A binder at this site on a MarR-family DNA-binding transcriptional regulator from Brevundimonas faces a surface of mixed chemistry. Hydrophobic side chains favor burial, while an acidic side chain and exposed backbone need polar partners to replace the water they lose. The binder here is a nanobody, and both chains are numbered sequentially, without an antibody numbering scheme.

Target sequence: MAYDATTGAAPRRSRRRNALLEALELFRAADPNVRLSTVLAFLYLCENEGFCISELAAASGMTLATASRASRSLIAPGAPGALAPALGLAELRPLGKVRALHLSPAGRDLRDRLDATIVQATTII

Starting nanobody: QVQLVESGGGSVQAGGSLRLSCAASGYTDRIIYMGWFRQAPGKEREGVAALRVFVEITYYADSVKGRFTVSLDNAKNTVYLQMNSLKPEDTALYYCAASVRPISITLRPEEYDYWGQGTQVTVSA

Co-folded model of the target and the binder:
């Protein structure tokens, strides 16, 4: 193996996957056709839980329609408003007259796997 | 990307009222929080009042609750601070601030991305 996850830093002559590629592969494993907007929405949620869809749009620069679609792709299959394939990486909770996004247990798992991938990388690209 | 200009400062006698205005320009659709902060000579900048724009939730320092009201005119991208029952202790340079990110501690100056130049409020006994 070009990179040994147990030791992390051993010098190697073989090439290793860069951190960005490995992170994107984790998203592709969750949804082979995942949109960039869904990936970004999840990553914004990892930085700050508890924003509503309008705040996601403002923070990310997405249109409200794009942020709504991304949010609905992140919540659990069968949840009200879920958009297939709904990944179950987020949950909606009440916030005044709107609802706010929070990480689900599966979303926290993915965040932790993304963190591990980046921390163990020797290069990003 | 966001510019903030305060106005409405001045001198009043104790018990009087002032209304501060903060006009926002630039990429104002990215603003998630708007806040008012103040700094008296020899003291650290402190939070006075804030508004979470998209959900219309207001926040106040204990020292101003019931006397100050923050409000927003979305059409003009302008936040107001109505200051009633002013006291000499309210004398300070008042700053408008904006955040384009979700924030945890709403009246903490370090959470805000953009700042105005300030407008002086002087309250005489």
């Amino acid at each position: 193996m070009a990179y040994d996850a147990t030791t992390g830093a051993a010098p190697r002559r073989s090439r290793r996957r860069n951190a960005l590629l490995e992170a994107l592969e984790l998203f592709r494993a969750a949804d082979p056709n995942v949109r960039l907007s869904t990936v970004l929405a999840f990553l914004y949620l990892c930085e700050n839980e508890g924003f509503c869809i309008s705040e996601l749009a403002a923070a990310s620069g997405m249109t409200l329609a794009t942020a709504s679609r991304a949010s609905r792709s992140l919540i659990a299959p069968g949840a009200p408003g879920a958009l297939a394939p709904a990944l179950g990486l987020a949950e909606l909770r009440p916030l005044g007259k709107v609802r706010a996004l929070h990480l689900s247990p599966a979303g926290r798992d993915l965040r932790d796997r993304l963190d591990a991938t980046i921390v163990q990388a020797t290069t990003i690209i | 990307q966001v510019q903030l200009v305060e106005s409405g400062g001045g001198s009043v006698q104790a018990g009087g009222s002032l209304r501060l205005s903060c006009a926002a320009s630039g990429y104002t659709d990215r603003i998630i929080y708007m806040g008012w902060f103040r700094q008296a000579p020899g003291k650290e900048r402190e939070g006075v009042a804030a508004l979470r724009v998209f959900v219309e939730i207001t926040y106040y320092a204990d020292s101003v609750k019931g006397r100050f009201t923050v409000s927003l005119d979305n059409a003009k991208n302008t936040v107001y601070l109505q200051m009633n029952s002013l006291k000499p202790e309210d004398t300070a340079l008042y700053y408008c601030a904006a955040s384009v990110r979700p924030i945890s501690i709403t009246l903490r100056p370090e959470e805000y991305d953009y700042w105005g130049q300030g407008t002086q409020v002087t309250v005489s006994a």

The target site comprises a loop (N48 to C52), a helical face (S54, E55, A58, A59) and the strand residues L95 and V98, with G96 between them. Initially, the nanobody meets the helix with R30 and I32 of CDR1 and F54 of CDR2. Its R52 bridges loop and helix, its V55 rests on target L95, and its CDR3 residue P102 lies against the loop.

All structures are computed, and every verdict reflects a predicted interface score, not a measured affinity. Each candidate is built from and compared with the reference, the best design so far.

## Candidate 1: positions 30 and 52

With R to Q at position 30 and R to L at position 52, the modelled interface deteriorates sharply. In the reference, R30 hydrogen-bonds to the backbone of target A58 and A59, while R52 hydrogen-bonds to the backbone of target G50 and forms a salt bridge with target E55. The candidate cannot be placed reliably. Leucine can make neither interaction of R52, but the paired mutations leave the cause unresolved.

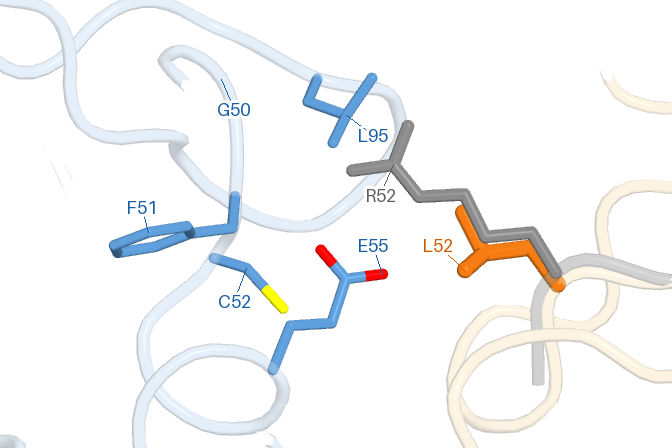
R to L at position 52, laid onto the reference pose near target G50, E55 and L95, with the old side chain gray, the new one orange and target residues blue. Each close-up shows one of several predicted models, with close polar atoms joined by dashes; the text follows the consensus of the predictions, so the two can differ.

## Candidate 2: position 52

R to S at position 52 is far inferior by the score. This mutation alone is enough to leave the pose uncertain. Serine is short and neutral, so the likely cause is loss of the long, charged side chain that links target G50 and E55.

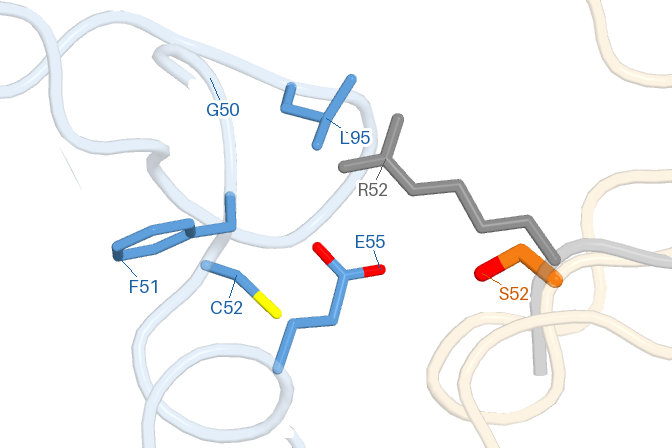
R to S at position 52, laid onto the reference pose near target G50, E55 and L95.

## Candidate 3: position 57

I to E at position 57 leaves the modelled interface essentially unchanged. Both side chains only graze target L95, so the new charge probably stays in solvent. The reference is retained.

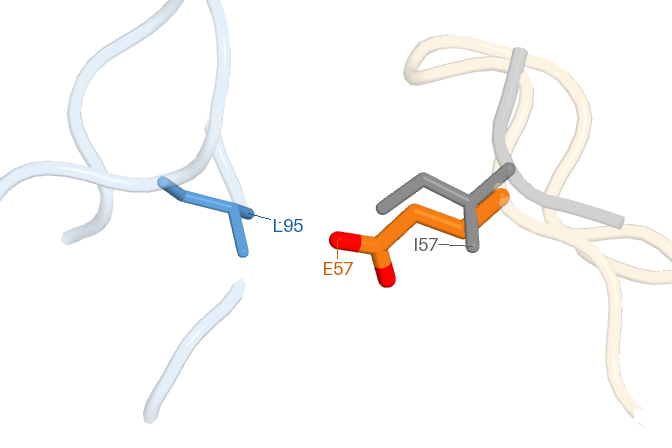
I to E at position 57, beside target L95.

## Candidate 4: positions 29 and 32

D to L at position 29 and I to Y at position 32 together cause a large deterioration, and no dependable pose emerges. Nanobody D29 only brushes target A58 in the reference, whereas I32 sits against target E55 and A59. A tyrosine ring may be too large there, although neither mutation is tested alone.

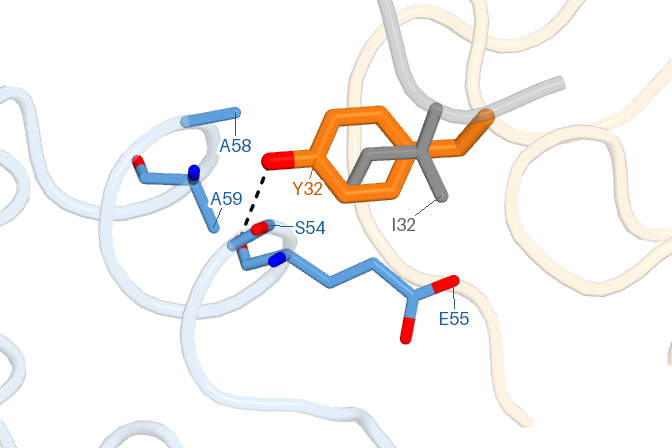
I to Y at position 32, with target S54, E55, A58 and A59.

## Candidate 5: positions 32 and 52

Combining I to L at position 32 with R to G at position 52 gives a markedly inferior score. The binding geometry is again undetermined. Glycine has no side chain to offer target G50 or E55, which could suffice to explain the result, so little is learned about leucine at 32.

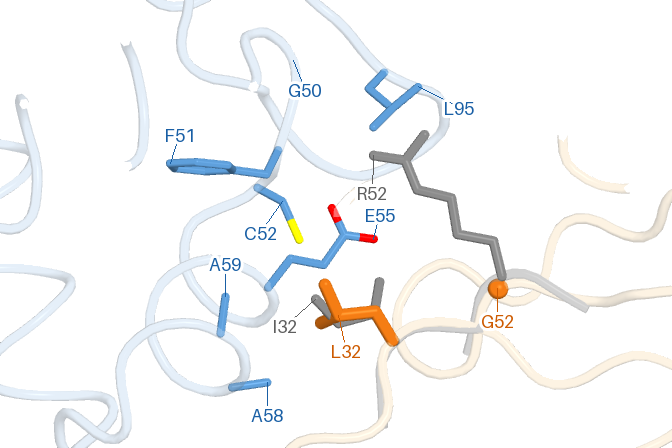
I to L at position 32 and R to G at position 52, laid onto the reference pose near target G50, E55 and A59.

## Candidate 6: position 30

On mutation of R to F at position 30, the modelled interface improves. The hydrogen bonds to the backbone of target A58 and A59 give way to nonpolar contact with A58, whose methyl group suits an aromatic face. Nanobody I32 exchanges target A59 for F51, R52 gains contact with target L95, and V55 reaches target V98. The benefit may therefore come from resettling of the whole interface as much as from the ring. This candidate becomes the reference.

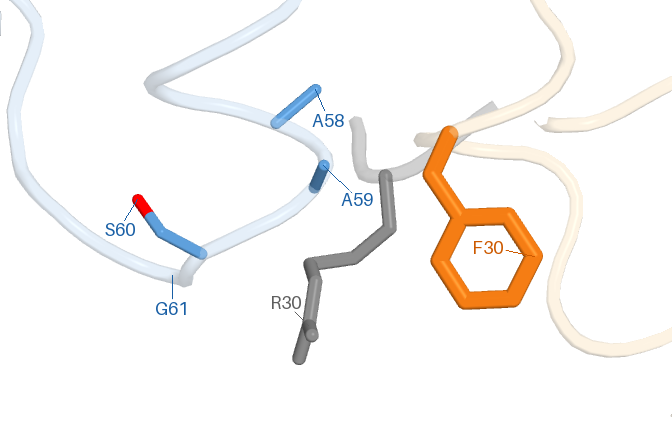
R to F at position 30, with target A58, A59, S60 and G61.

## Candidate 7: positions 29 and 32

The score is inferior for D to Y at position 29 combined with I to M at position 32. Nanobody Y29 settles against target A58, F30 gains target A59, and M32 keeps isoleucine's partners, target F51 and E55. However, R52 loses target L95 and F54 loses target S54. Closer CDR1 contact seems to come at the expense of CDR2, though which mutation is responsible is unknown.

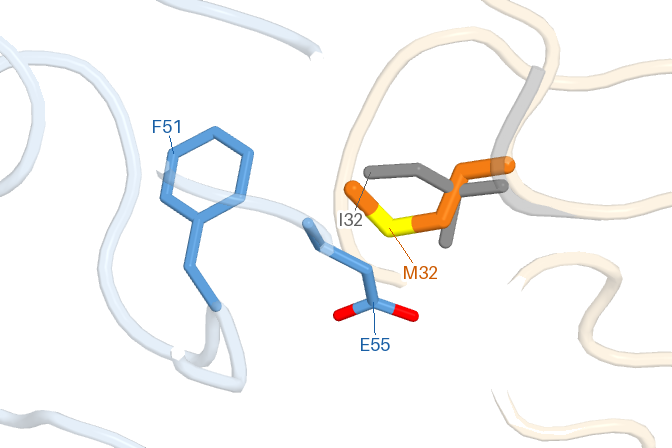
I to M at position 32, with target F51 and E55.

## Candidate 8: positions 52 and 54

With R to K at position 52 and F to Q at position 54, the modelled interface deteriorates greatly and the pose becomes unreliable. Lysine keeps the charge but lacks the flat guanidinium group that can donate hydrogen bonds in several directions. Glutamine removes the ring lying across target S54, E55 and A58. Either loss could matter, so this does not establish that lysine alone is inadequate.

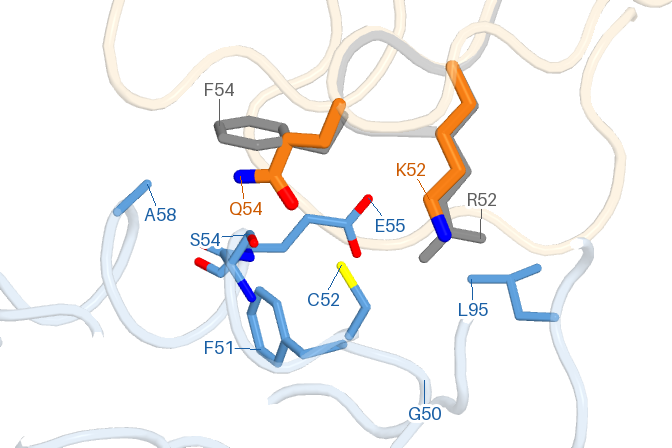
R to K at position 52 and F to Q at position 54, laid onto the reference pose near target G50, S54, E55 and A58.

## Candidate 9: position 54

F to H at position 54 is superior by the score. Histidine gives up contact with target A58, stays against target S54 and E55, and adds a hydrogen bond to S54. A flat ring with polar nitrogens plausibly matches this polar end of the helix better than a hydrocarbon ring does. H54 is carried forward.

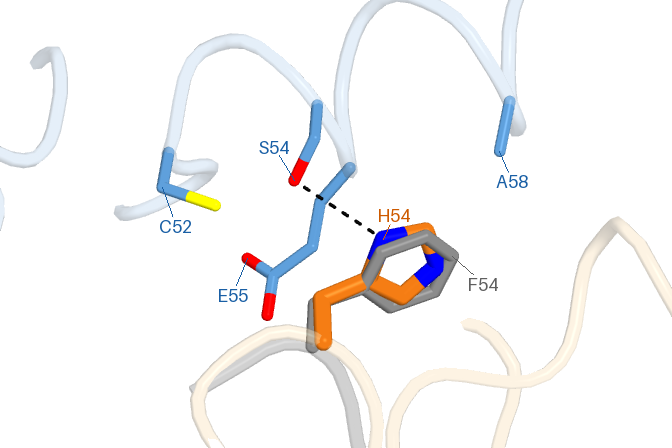
F to H at position 54, with target C52, S54, E55 and A58.

## Candidate 10: positions 58 and 102

T to P at position 58, together with P to V at position 102, improves the modelled interface. Nanobody position 58 has no persistent target contact in either form. V102 covers target N48 through F51 as proline does, and adds a backbone hydrogen bond to N48. Unlike proline, valine has a backbone NH to donate, a plausible though unisolated source of the gain.

Nanobody V100 also forms a backbone hydrogen bond to target N48 and V55 regains target L95, while I32 loses target F51 and R101 loosens from N48. Both mutations enter the reference.

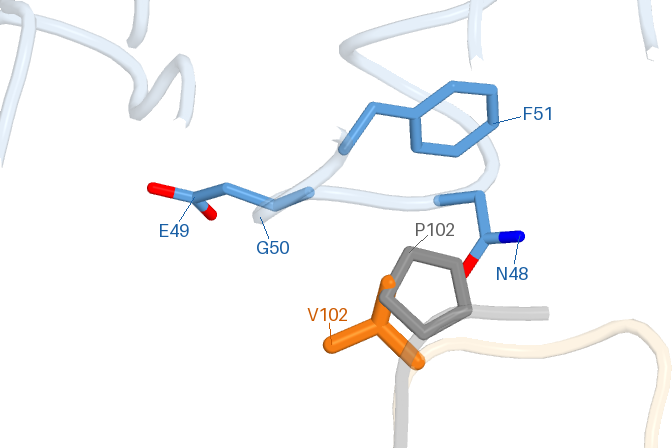
P to V at position 102, with target N48, E49, G50 and F51.

## Candidate 11: positions 30 and 52

F to V at position 30 with R to Y at position 52 scores far below the reference. No trustworthy placement results. Nanobody F30 by now only skims target A58 and A59, so suspicion falls on position 52, where a neutral tyrosine cannot form the salt bridge to target E55.

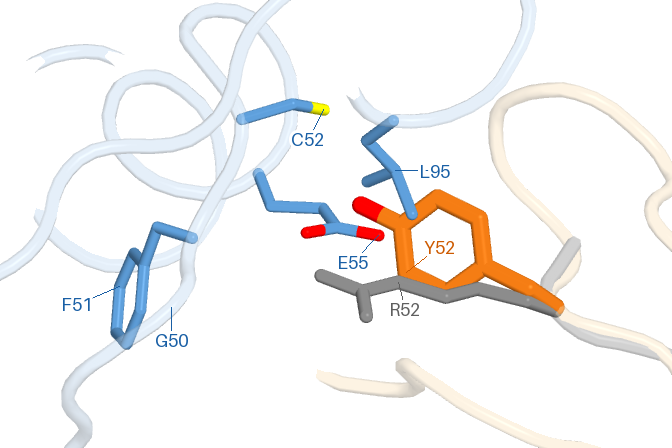
R to Y at position 52, laid onto the reference pose near target G50, E55 and L95.

## Candidate 12: positions 52 and 57

A large deterioration follows R to N at position 52 and I to A at position 57, leaving the pose in doubt. Asparagine can donate hydrogen bonds but lacks arginine's reach and charge toward target G50 and E55. Alanine also shortens a side chain that now rests on target L95, which may compound the loss.

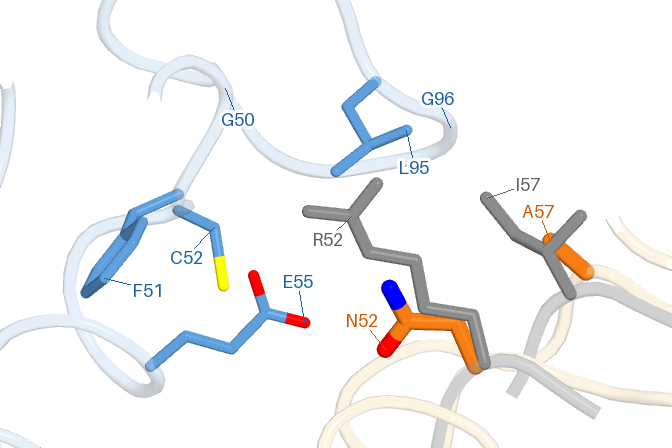
R to N at position 52 and I to A at position 57, laid onto the reference pose near target G50, E55 and L95.

## Candidate 13: positions 30 and 53

The modelled interface improves with F to R at position 30 and V to M at position 53. The restored arginine, like phenylalanine, only skims target A58 and A59, without its original hydrogen bonds. Nanobody position 53 makes no lasting target contact before or after. I32 recovers target F51, while V100 loses its hydrogen bond to target N48. These contacts do not clearly explain the gain. Both mutations are kept in the new reference.

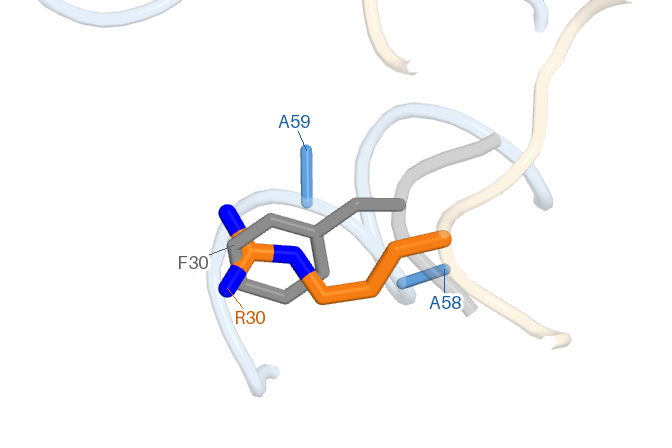
F to R at position 30, with target A58 and A59.

## Candidate 14: positions 29 and 101

D to G at position 29 plus R to P at position 101 is far inferior by the score. Old and new residues alike make only marginal contact, position 29 with target A58 and position 101 with target N48. Yet nanobody I32 loses target F51, and V102 loses target E49. Glycine frees a backbone and proline restricts it, so altered loop shape is a reasonable inference.

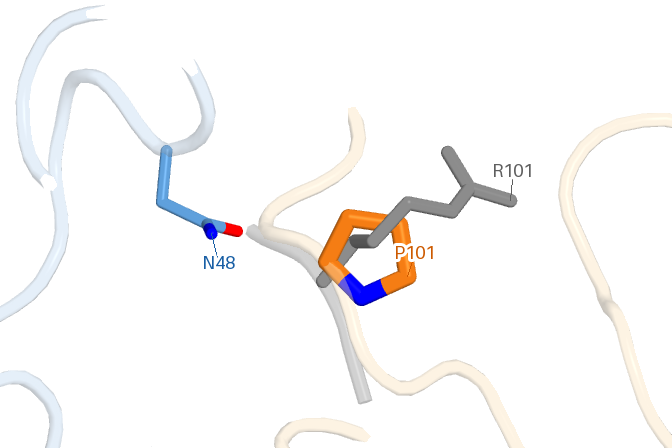
R to P at position 101, beside target N48.

## Candidate 15: positions 30 and 55

With R to G at position 30 and V to I at position 55, the modelled interface deteriorates. Nanobody G30 retains only a slight touch on target A58, and Y27 gains a hydrogen bond to that residue's backbone. The larger I55 reaches target V98 as well as L95, but R52 loses L95. Isoleucine may crowd the arginine, or glycine may loosen CDR1; the pair cannot distinguish these explanations.

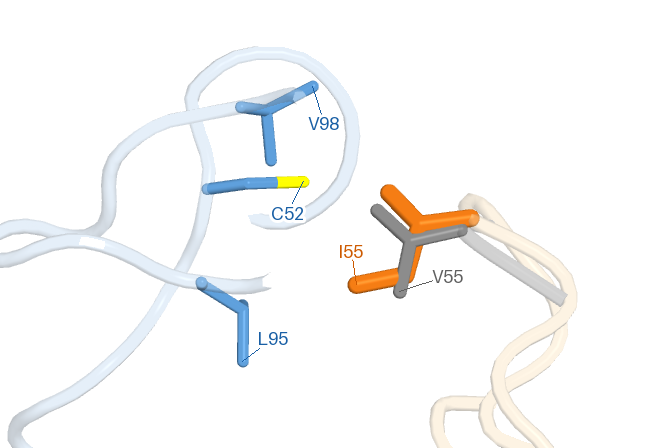
V to I at position 55, with target C52, L95 and V98.

## What the target asks of a binder

Candidate 13 is the best design overall, far superior to the start by the score and with a confidently predicted interface. It carries M53, H54, P58 and V102, with position 30 back to arginine.

Final nanobody: QVQLVESGGGSVQAGGSLRLSCAASGYTDRIIYMGWFRQAPGKEREGVAALRMHVEIPYYADSVKGRFTVSLDNAKNTVYLQMNSLKPEDTALYYCAASVRVISITLRPEEYDYWGQGTQVTVSA

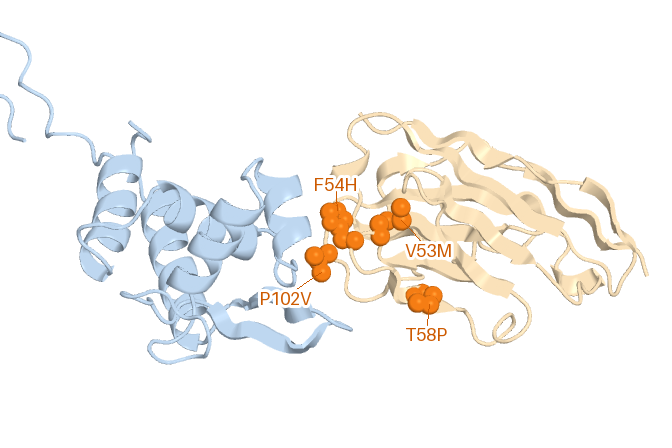
The whole final complex, with the target pale blue, the nanobody pale orange and side chains that differ from the start as orange spheres.

Above all, the predictions favor arginine at nanobody position 52, pairing with target E55, hydrogen-bonding to the backbone of target G50 and lying against target L95. Every candidate that replaces it loses a reliable pose, although only serine is tested alone.

Around this anchor, they favor a polar ring, histidine, at nanobody position 54 for target S54, and valine at 102, whose backbone can bond to target N48. Aliphatic side chains complete the interface, with nanobody I32 against target F51 and E55, and V55 and I57 against target L95. Position 57 tolerates glutamate when its contact is slight, and the preference between arginine and phenylalanine at 30 appears to depend on context.

The predictions argue against replacing R52 and, more tentatively because the mutations come in pairs, against altering I32 or introducing glycine at 29 or 30 or proline at 101. Added contact at the periphery brings no predicted benefit in the candidates where it also separates R52 from target L95.